Target: a sensor histidine kinase from Vallitalea, possibly a single domain of it.

Target sequence: MKELSMHILDIAQNSIRADANIITIIVKELIKDNIFEFSIKDNGTGIDEEILKDIRNPFTTSRTMRRVGLGIPLLDNTCNICNGRLEIDSSSKQGTYIKASMDYNHIDRPPIGDMVATMATLISSNGDIDIQYKHYYNENSFDITTKELKEVLGDEVPLTNLDVIKWLKEFLKENINELKSDGDKS

Starting minibinder: NELERADRIFRKANLAEYRAEAKLPPEEVNTDPDFVALRDAYGEAMRRVLRTLKAEIETEEYARRLAQ

Predicted starting complex, target first:
């Protein structure tokens, strides 16, 4: 069973291969509404129209389909099983927007997985891209951007430095846990 | 370094407590002057920790070059 964070990682890696320099990742745990949702938006080259029309087909394989991978058909099926949907909006030179929605409490919904590790992997491999992350837990949220971090670190210390990544993992873990602490107490 | 980490954690806890006890809708909390002040204090505490980490990395790199 593929965790949802691994779907997010795969989609964001497709954005990188599409020459995006801004990637926005939003995770929404709207438990009061029974909704789990995530979206990835990029400013890359977009998805070729021929690939886009066949992107949900689990039996399509080709070298060009490796850019998108076989994860989209799996994610589409997961969304449908969980009473949600997968939305894809892409056009040439305008980038790609992917949104997945599911019932939060659905018994067949995969685990969300480790978003701390997912974000650390993306950022450690892609220091020049502005990666933007926002996480909602009901009405509570936090956000962070790699642009903010680079402004503090300057050119002297790259965002990909291992000690910076260790700090980032702790920071993300603290903020995600804090969101859920407030929700549990109401 | 330890003091800066503790200050960041303290400021984050203050922010979380304010949200949990707020009587305002979430949108109104985000523009409330008291919340904004707590958020800004946390943001500055976070930047201080990161600046200290940057300086530590630069110091370790310099020391490593001298050992070569």
């Amino acid at each position: 069973m593929k965790e949802l964070s691994m779907h997010i990682l795969d989609i964001a890696q497709n954005s990188i291969r599409a020459d995006a320099n801004i990637i926005t990742i939003i995770v929404k745990e709207l438990i009061k509404d029974n909704i789990f949702e995530f979206s990835i938006k990029d400013n890359g080259t977009g998805i070729d129209e021929e690939i886009l029309k066949d992107i949900r087909n689990p039996f399509t394989t080709s070298r060009t389909m490796r850019r998108v991978g076989l994860g989209i058909p799996l994610l589409d099926n997961t969304c449908n099983i969980c009473n949600g949907r997968l939305e894809i909006d892409s056009s040439s030179k305008q980038g790609t927007y992917i949104k997945a929605s599911m019932d939060y409490n659905h018994i067949d919904r995969p685990p969300i997985g480790d978003m701390v590790a997912t974000m650390a992997t993306l950022i450690s491999s892609n220091g020049d891209i502005d990666i933007q992350y926002k996480h909602y837990y009901n009405e509570n949220s936090f956000d962070i951007t790699t642009k903010e971090l680079k402004e503090v670190l300057g050119d002297e210390v790259p965002l990909t430095n291992l000690d910076v990544i260790k700090w980032l993992k702790e920071f993300l873990k603290e903020n995600i846990n804090e969101l859920k602490s407030d929700g549990d107490k109401s | 370094n330890e003091l800066e980490r503790a200050d960041r954690i303290f400021r984050k806890a203050n922010l979380a407590e304010y949200r949990a006890e707020a009587k305002l809708p979430p949108e109104e909390v985000n523009t409330d002057p008291d919340f904004v002040a707590l958020r800004d204090a946390y943001g500055e505490a976070m930047r201080r920790v990161l600046r200290t980490l940057k300086a530590e990395i630069e110091t370790e790199e310099y020391a490593r070059r001298l050992a070569q």

All structures and effects are computed rather than measured, with each outcome resting on how a structure prediction model scores the interface.

## Trial 1: I57N

I57N, in binder helix 2, makes the modelled interaction far weaker than in the starting design, which remains the current lead. Ile57 rests against target Val157, Asn161 and Asp163, whereas the mutant cannot be placed reliably. Asparagine is similar in size but polar, so it probably covers the valine poorly.

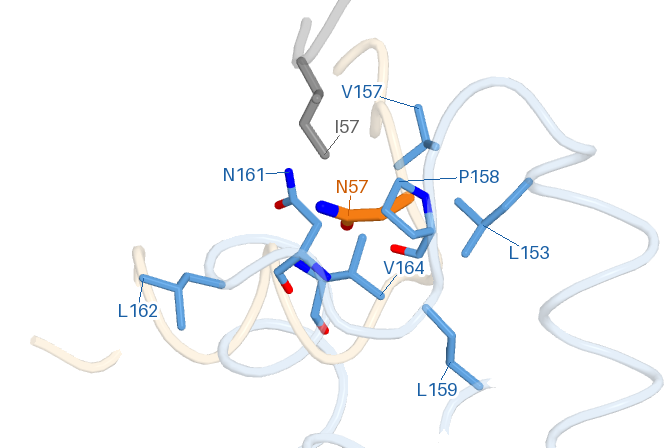
I57N overlaid on the earlier pose near target Val157, Asn161 and Val164, with the old side chain gray, the new one orange and target residues blue. In every panel, a dashed line is a polar contact in that particular model; the discussion ignores those that don't recur across predictions.

## Trial 2: K54W

K54W, also in helix 2, is predicted to destabilize the complex greatly and is dropped. Lys54 lies along target Leu153, Glu156 and Val157, hydrogen bonding to the Leu153 backbone and forming a salt bridge with Glu156. The mutant's pose is uncertain, but a bulky, neutral ring seems a poor substitute for a flexible chain with a charged tip.

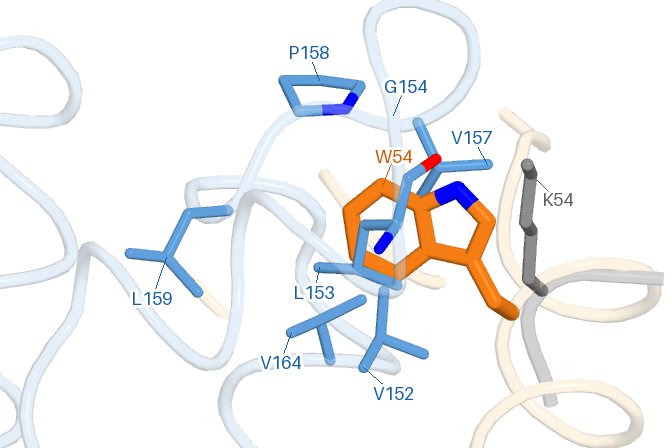
K54W overlaid on the earlier pose, beside target Val152, Leu153 and Val157.

## Trial 3: D7S

With D7S in helix 1, the design is less likely to bind, by the model, and the lead stands. Asp7 has no consistent target partner and the mutant has no dependable pose, so contacts do not explain the loss.

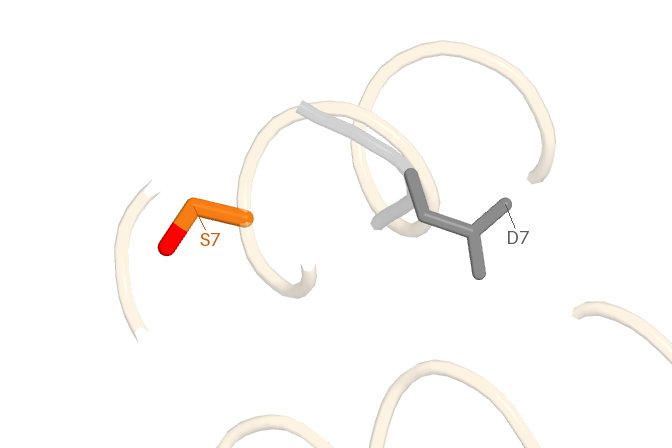
D7S overlaid on the earlier pose, with no target residue near enough to draw.

## Trial 4: K54M+E61M

K54M+E61M is far inferior by the score and is set aside. Methionine keeps a long chain at position 54 but cannot form the salt bridge to target Glu156, while Glu61, in binder helix 3, only grazes target Asn161. Losing the lysine is the likelier cause, although the mutations are not separated and the new pose is unresolved.

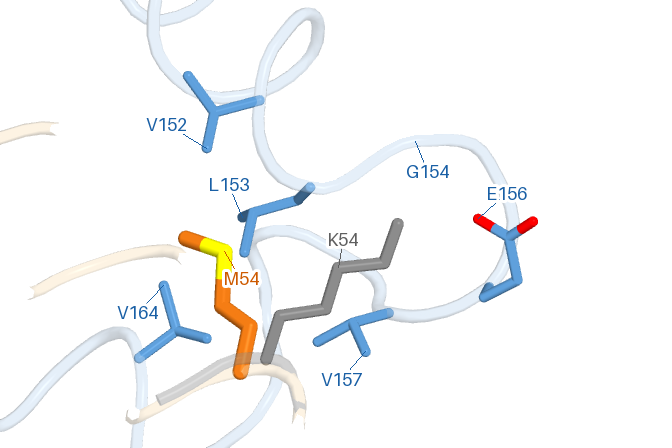
K54M overlaid on the earlier pose, near target Leu153, Glu156 and Val157.

## Trial 5: D7E

D7E makes the modelled interaction far stronger and gives a new lead. Unlike Asp7, Glu7 hydrogen bonds to target Trp167, plausibly because one extra methylene brings the carboxylate within reach.

The pose also shifts. Binder Phe10 meets target Phe171, binder Arg11 meets target Glu178, and binder Asn14 hydrogen bonds to the target's Ser141 backbone. In exchange, binder Arg8 loses its salt bridge to target Glu174, and binder Lys12 leaves target Asn175 and Glu178. The gain may reflect this whole rearrangement.

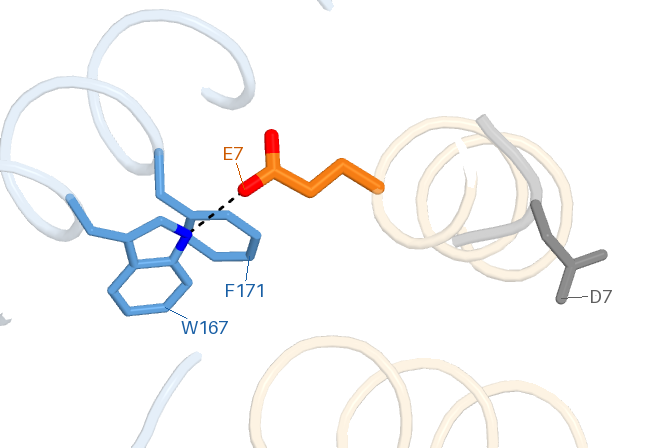
D7E with target Trp167 and Phe171, the old binder overlaid on the new pose.

## Trial 6: E60G

E60G, in the loop between binder helices 2 and 3, is predicted to stabilize the complex greatly and joins D7E in the lead. Glu60 sits near the negative target Asp163, while Gly60 has no lasting contact, so relief of repulsion is a likely explanation. Binder Phe10 and Glu58 also pick up target Phe142 and Val157, respectively, although binder Glu7 now approaches the like charge of target Glu174.

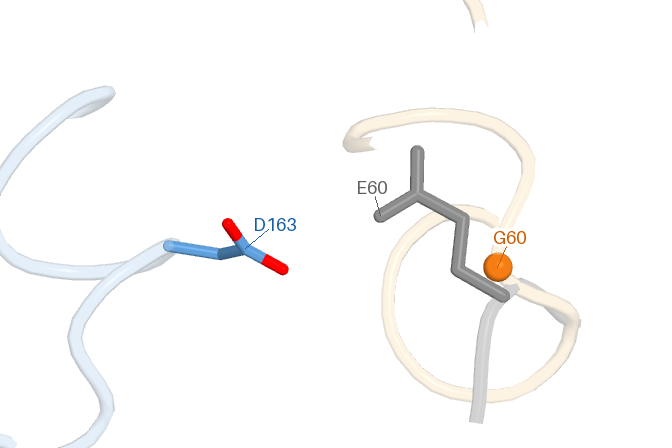
E60G beside target Asp163.

## Trial 7: L53A

The modelled interaction gets much weaker with L53A in helix 2, so leucine stays. Both side chains touch target Trp167, but alanine presumably covers much less of the ring. Nearby contacts reshuffle: among other changes, binder Ile57 loses target Val157 and binder Val49 gains target Phe171.

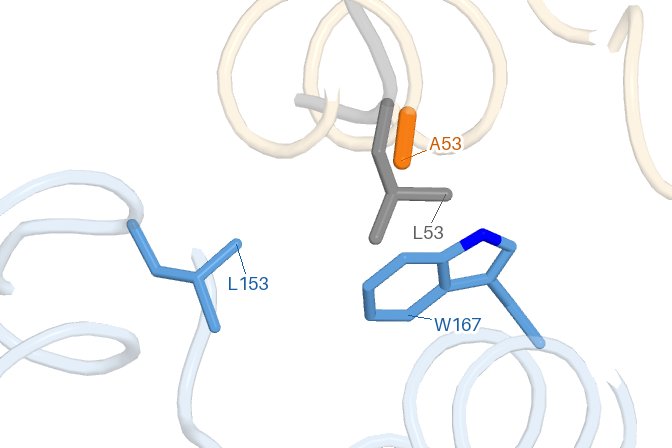
L53A with target Leu153 and Trp167.

## Trial 8: I57Y

By the model, I57Y leaves the design far less likely to bind than the current lead, and it is dropped. Ile57 nestles among target Val157, Asp163 and Val164; the tyrosine variant has no trustworthy placement. Together with I57N, this suggests a site suited to a compact, nonpolar side chain.

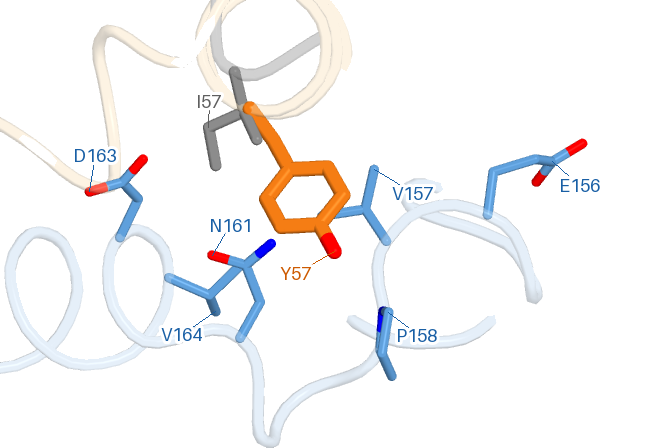
I57Y overlaid on the earlier pose, near target Val157, Asp163 and Val164.

## Trial 9: R11H

R11H, in helix 1, is about level with the lead by the score and is not adopted. His11 keeps the arginine's contact with target Glu178 but lacks its salt bridge to target Glu174. Either that bridge matters little, or new contacts elsewhere, with target Phe142, Glu148 and Val152, offset its loss.

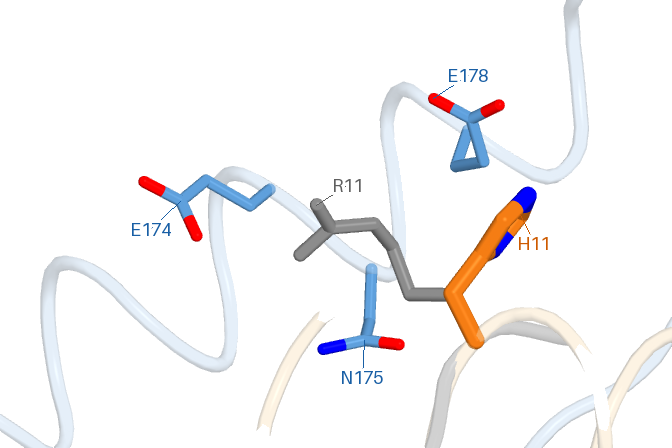
R11H with target Glu174, Asn175 and Glu178.

## Trial 10: L3F+K54G

L3F+K54G is predicted to destabilize the complex severely, and the lead is unchanged. Leu3, in helix 1, only brushes target Trp167, whereas glycine at 54 removes the entire side chain that engages target Leu153, Glu156 and Val157. That removal probably dominates, but the mutant's pose is uncertain and L3F may contribute.

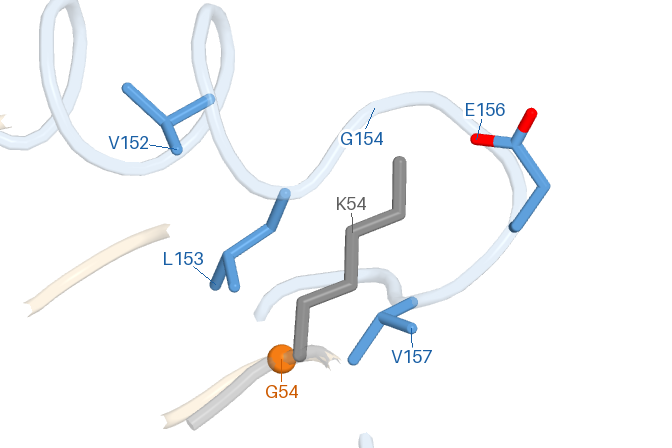
K54G overlaid on the earlier pose, beside target Leu153, Glu156 and Val157.

## Trial 11: L50F

L50F, in helix 2, leaves the modelled interaction essentially unchanged, and the lead keeps leucine. Leu50 sits against target Glu148, Leu149, Val152 and Trp167. Phe50 retains these and reaches target Ile144, while binder Lys54 trades its contact with target Val157 for a hydrogen bond to the target's Val152 backbone. The site appears to accept a larger hydrophobic group without rewarding it.

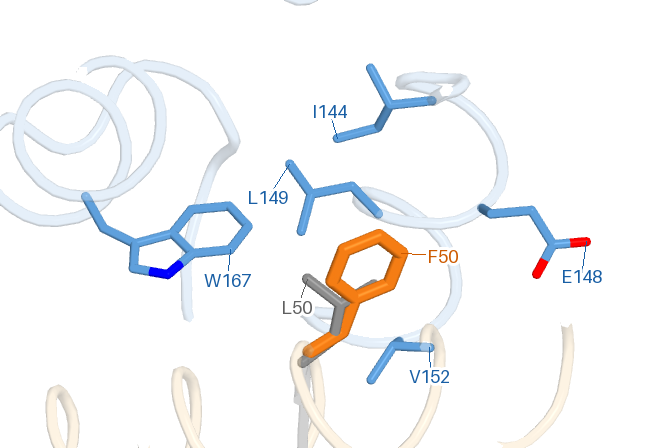
L50F among target Ile144, Glu148, Leu149, Val152 and Trp167.

## Trial 12: L15A+Y42R

L15A+Y42R is superior by the score and becomes the current lead. In helix 2, Arg42 keeps the tyrosine's hydrogen bond to the backbone of target Asp143 and adds a salt bridge to its side chain. In helix 1, Ala15 gives up the leucine's contact with target Asp184. Binder Tyr18 now touches target Leu179 and hydrogen bonds to target Asp182, and binder Arg11 reaches target Asn175. The new charge pair is a plausible contributor, but neither mutation is tested alone.

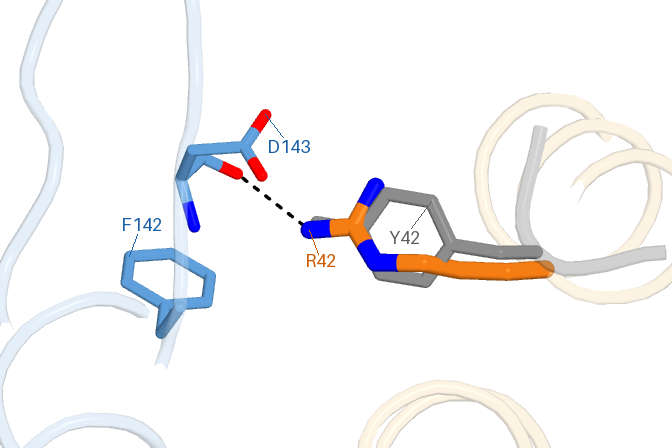
Y42R with target Phe142 and Asp143.

## Trial 13: N30D+R42K

With N30D+R42K the design is about as likely to bind, by the model, and neither mutation is kept. Binder loop position 30 has no regular target contact before or after. Lys42 preserves the salt bridge to target Asp143 without the backbone hydrogen bond, hinting that positive charge is the more useful feature here.

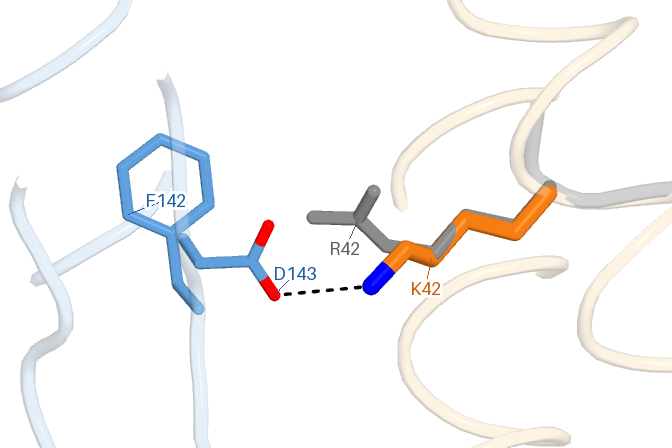
R42K with target Phe142 and Asp143.

## Trial 14: E7Y+F10M

The modelled interaction gets far weaker with E7Y+F10M in helix 1, and the pair is dropped. Tyr7 loses the hydrogen bond to target Trp167, forming others to the target's Asn175 and Phe171 backbone. Met10 keeps target Phe171 but loses target Phe142 and Asn175. Farther along, binder Tyr18 and Arg19 both release target Asp182. The new bonds apparently cannot compensate, though either mutation could be responsible.

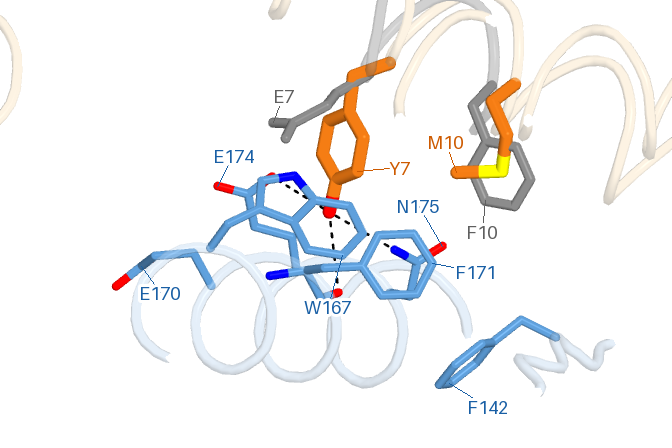
E7Y+F10M near target Phe142, Trp167, Phe171 and Asn175.

## Trial 15: E7V+K54F

E7V+K54F is far inferior to the current lead by the score and is not kept. Valine cannot reproduce the hydrogen bond from binder Glu7 to target Trp167. Phenylalanine likewise cannot replace the polar links from binder Lys54 to target Glu156 and the backbone of target Val152 and Leu153. Both losses may matter, but the model cannot settle on a pose.

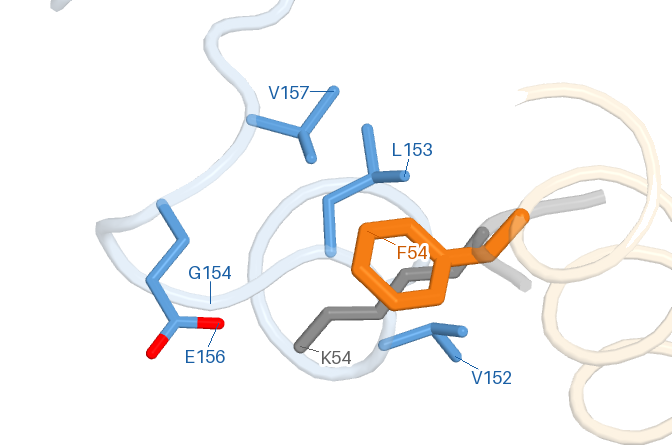
K54F overlaid on the earlier pose, near target Val152, Leu153 and Glu156.

## Final design

The best design carries D7E+L15A+Y42R+E60G. It is far superior to the start by the score, and its interface is confidently predicted.

Final sequence: NELERAERIFRKANAAEYRAEAKLPPEEVNTDPDFVALRDARGEAMRRVLRTLKAEIETGEYARRLAQ

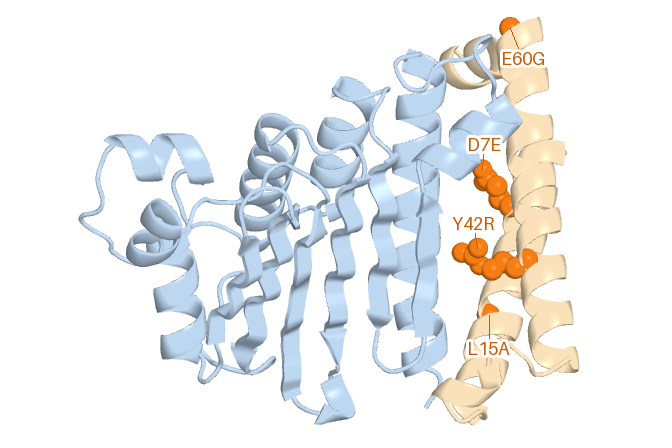
The final complex, with the target pale blue, the binder pale orange and side chains that differ from the start as orange spheres.

## What the target wants

The predictions favor a hydrophobic face on binder helix 2, set against target Leu149, Val152, Val157, Val164 and Trp167. Binder position 50 takes leucine or phenylalanine, 53 prefers leucine to alanine, and 57 prefers isoleucine to asparagine or tyrosine. On helix 1, the best model places binder Phe10 against target Phe142 and Phe171, and binder Tyr18 against target Leu179 and Asp182, though neither is tested alone.

Around this core, the model favors well-matched polar groups: a glutamate at 7 long enough to reach target Trp167, a lysine at 54 for target Glu156 and the nearby backbone, and probably arginine or lysine at 42 for target Asp143. It argues against an acid at 60 beside target Asp163, where glycine does much better, and against replacing binder Lys54, since every variant lacking it is predicted to bind far more weakly.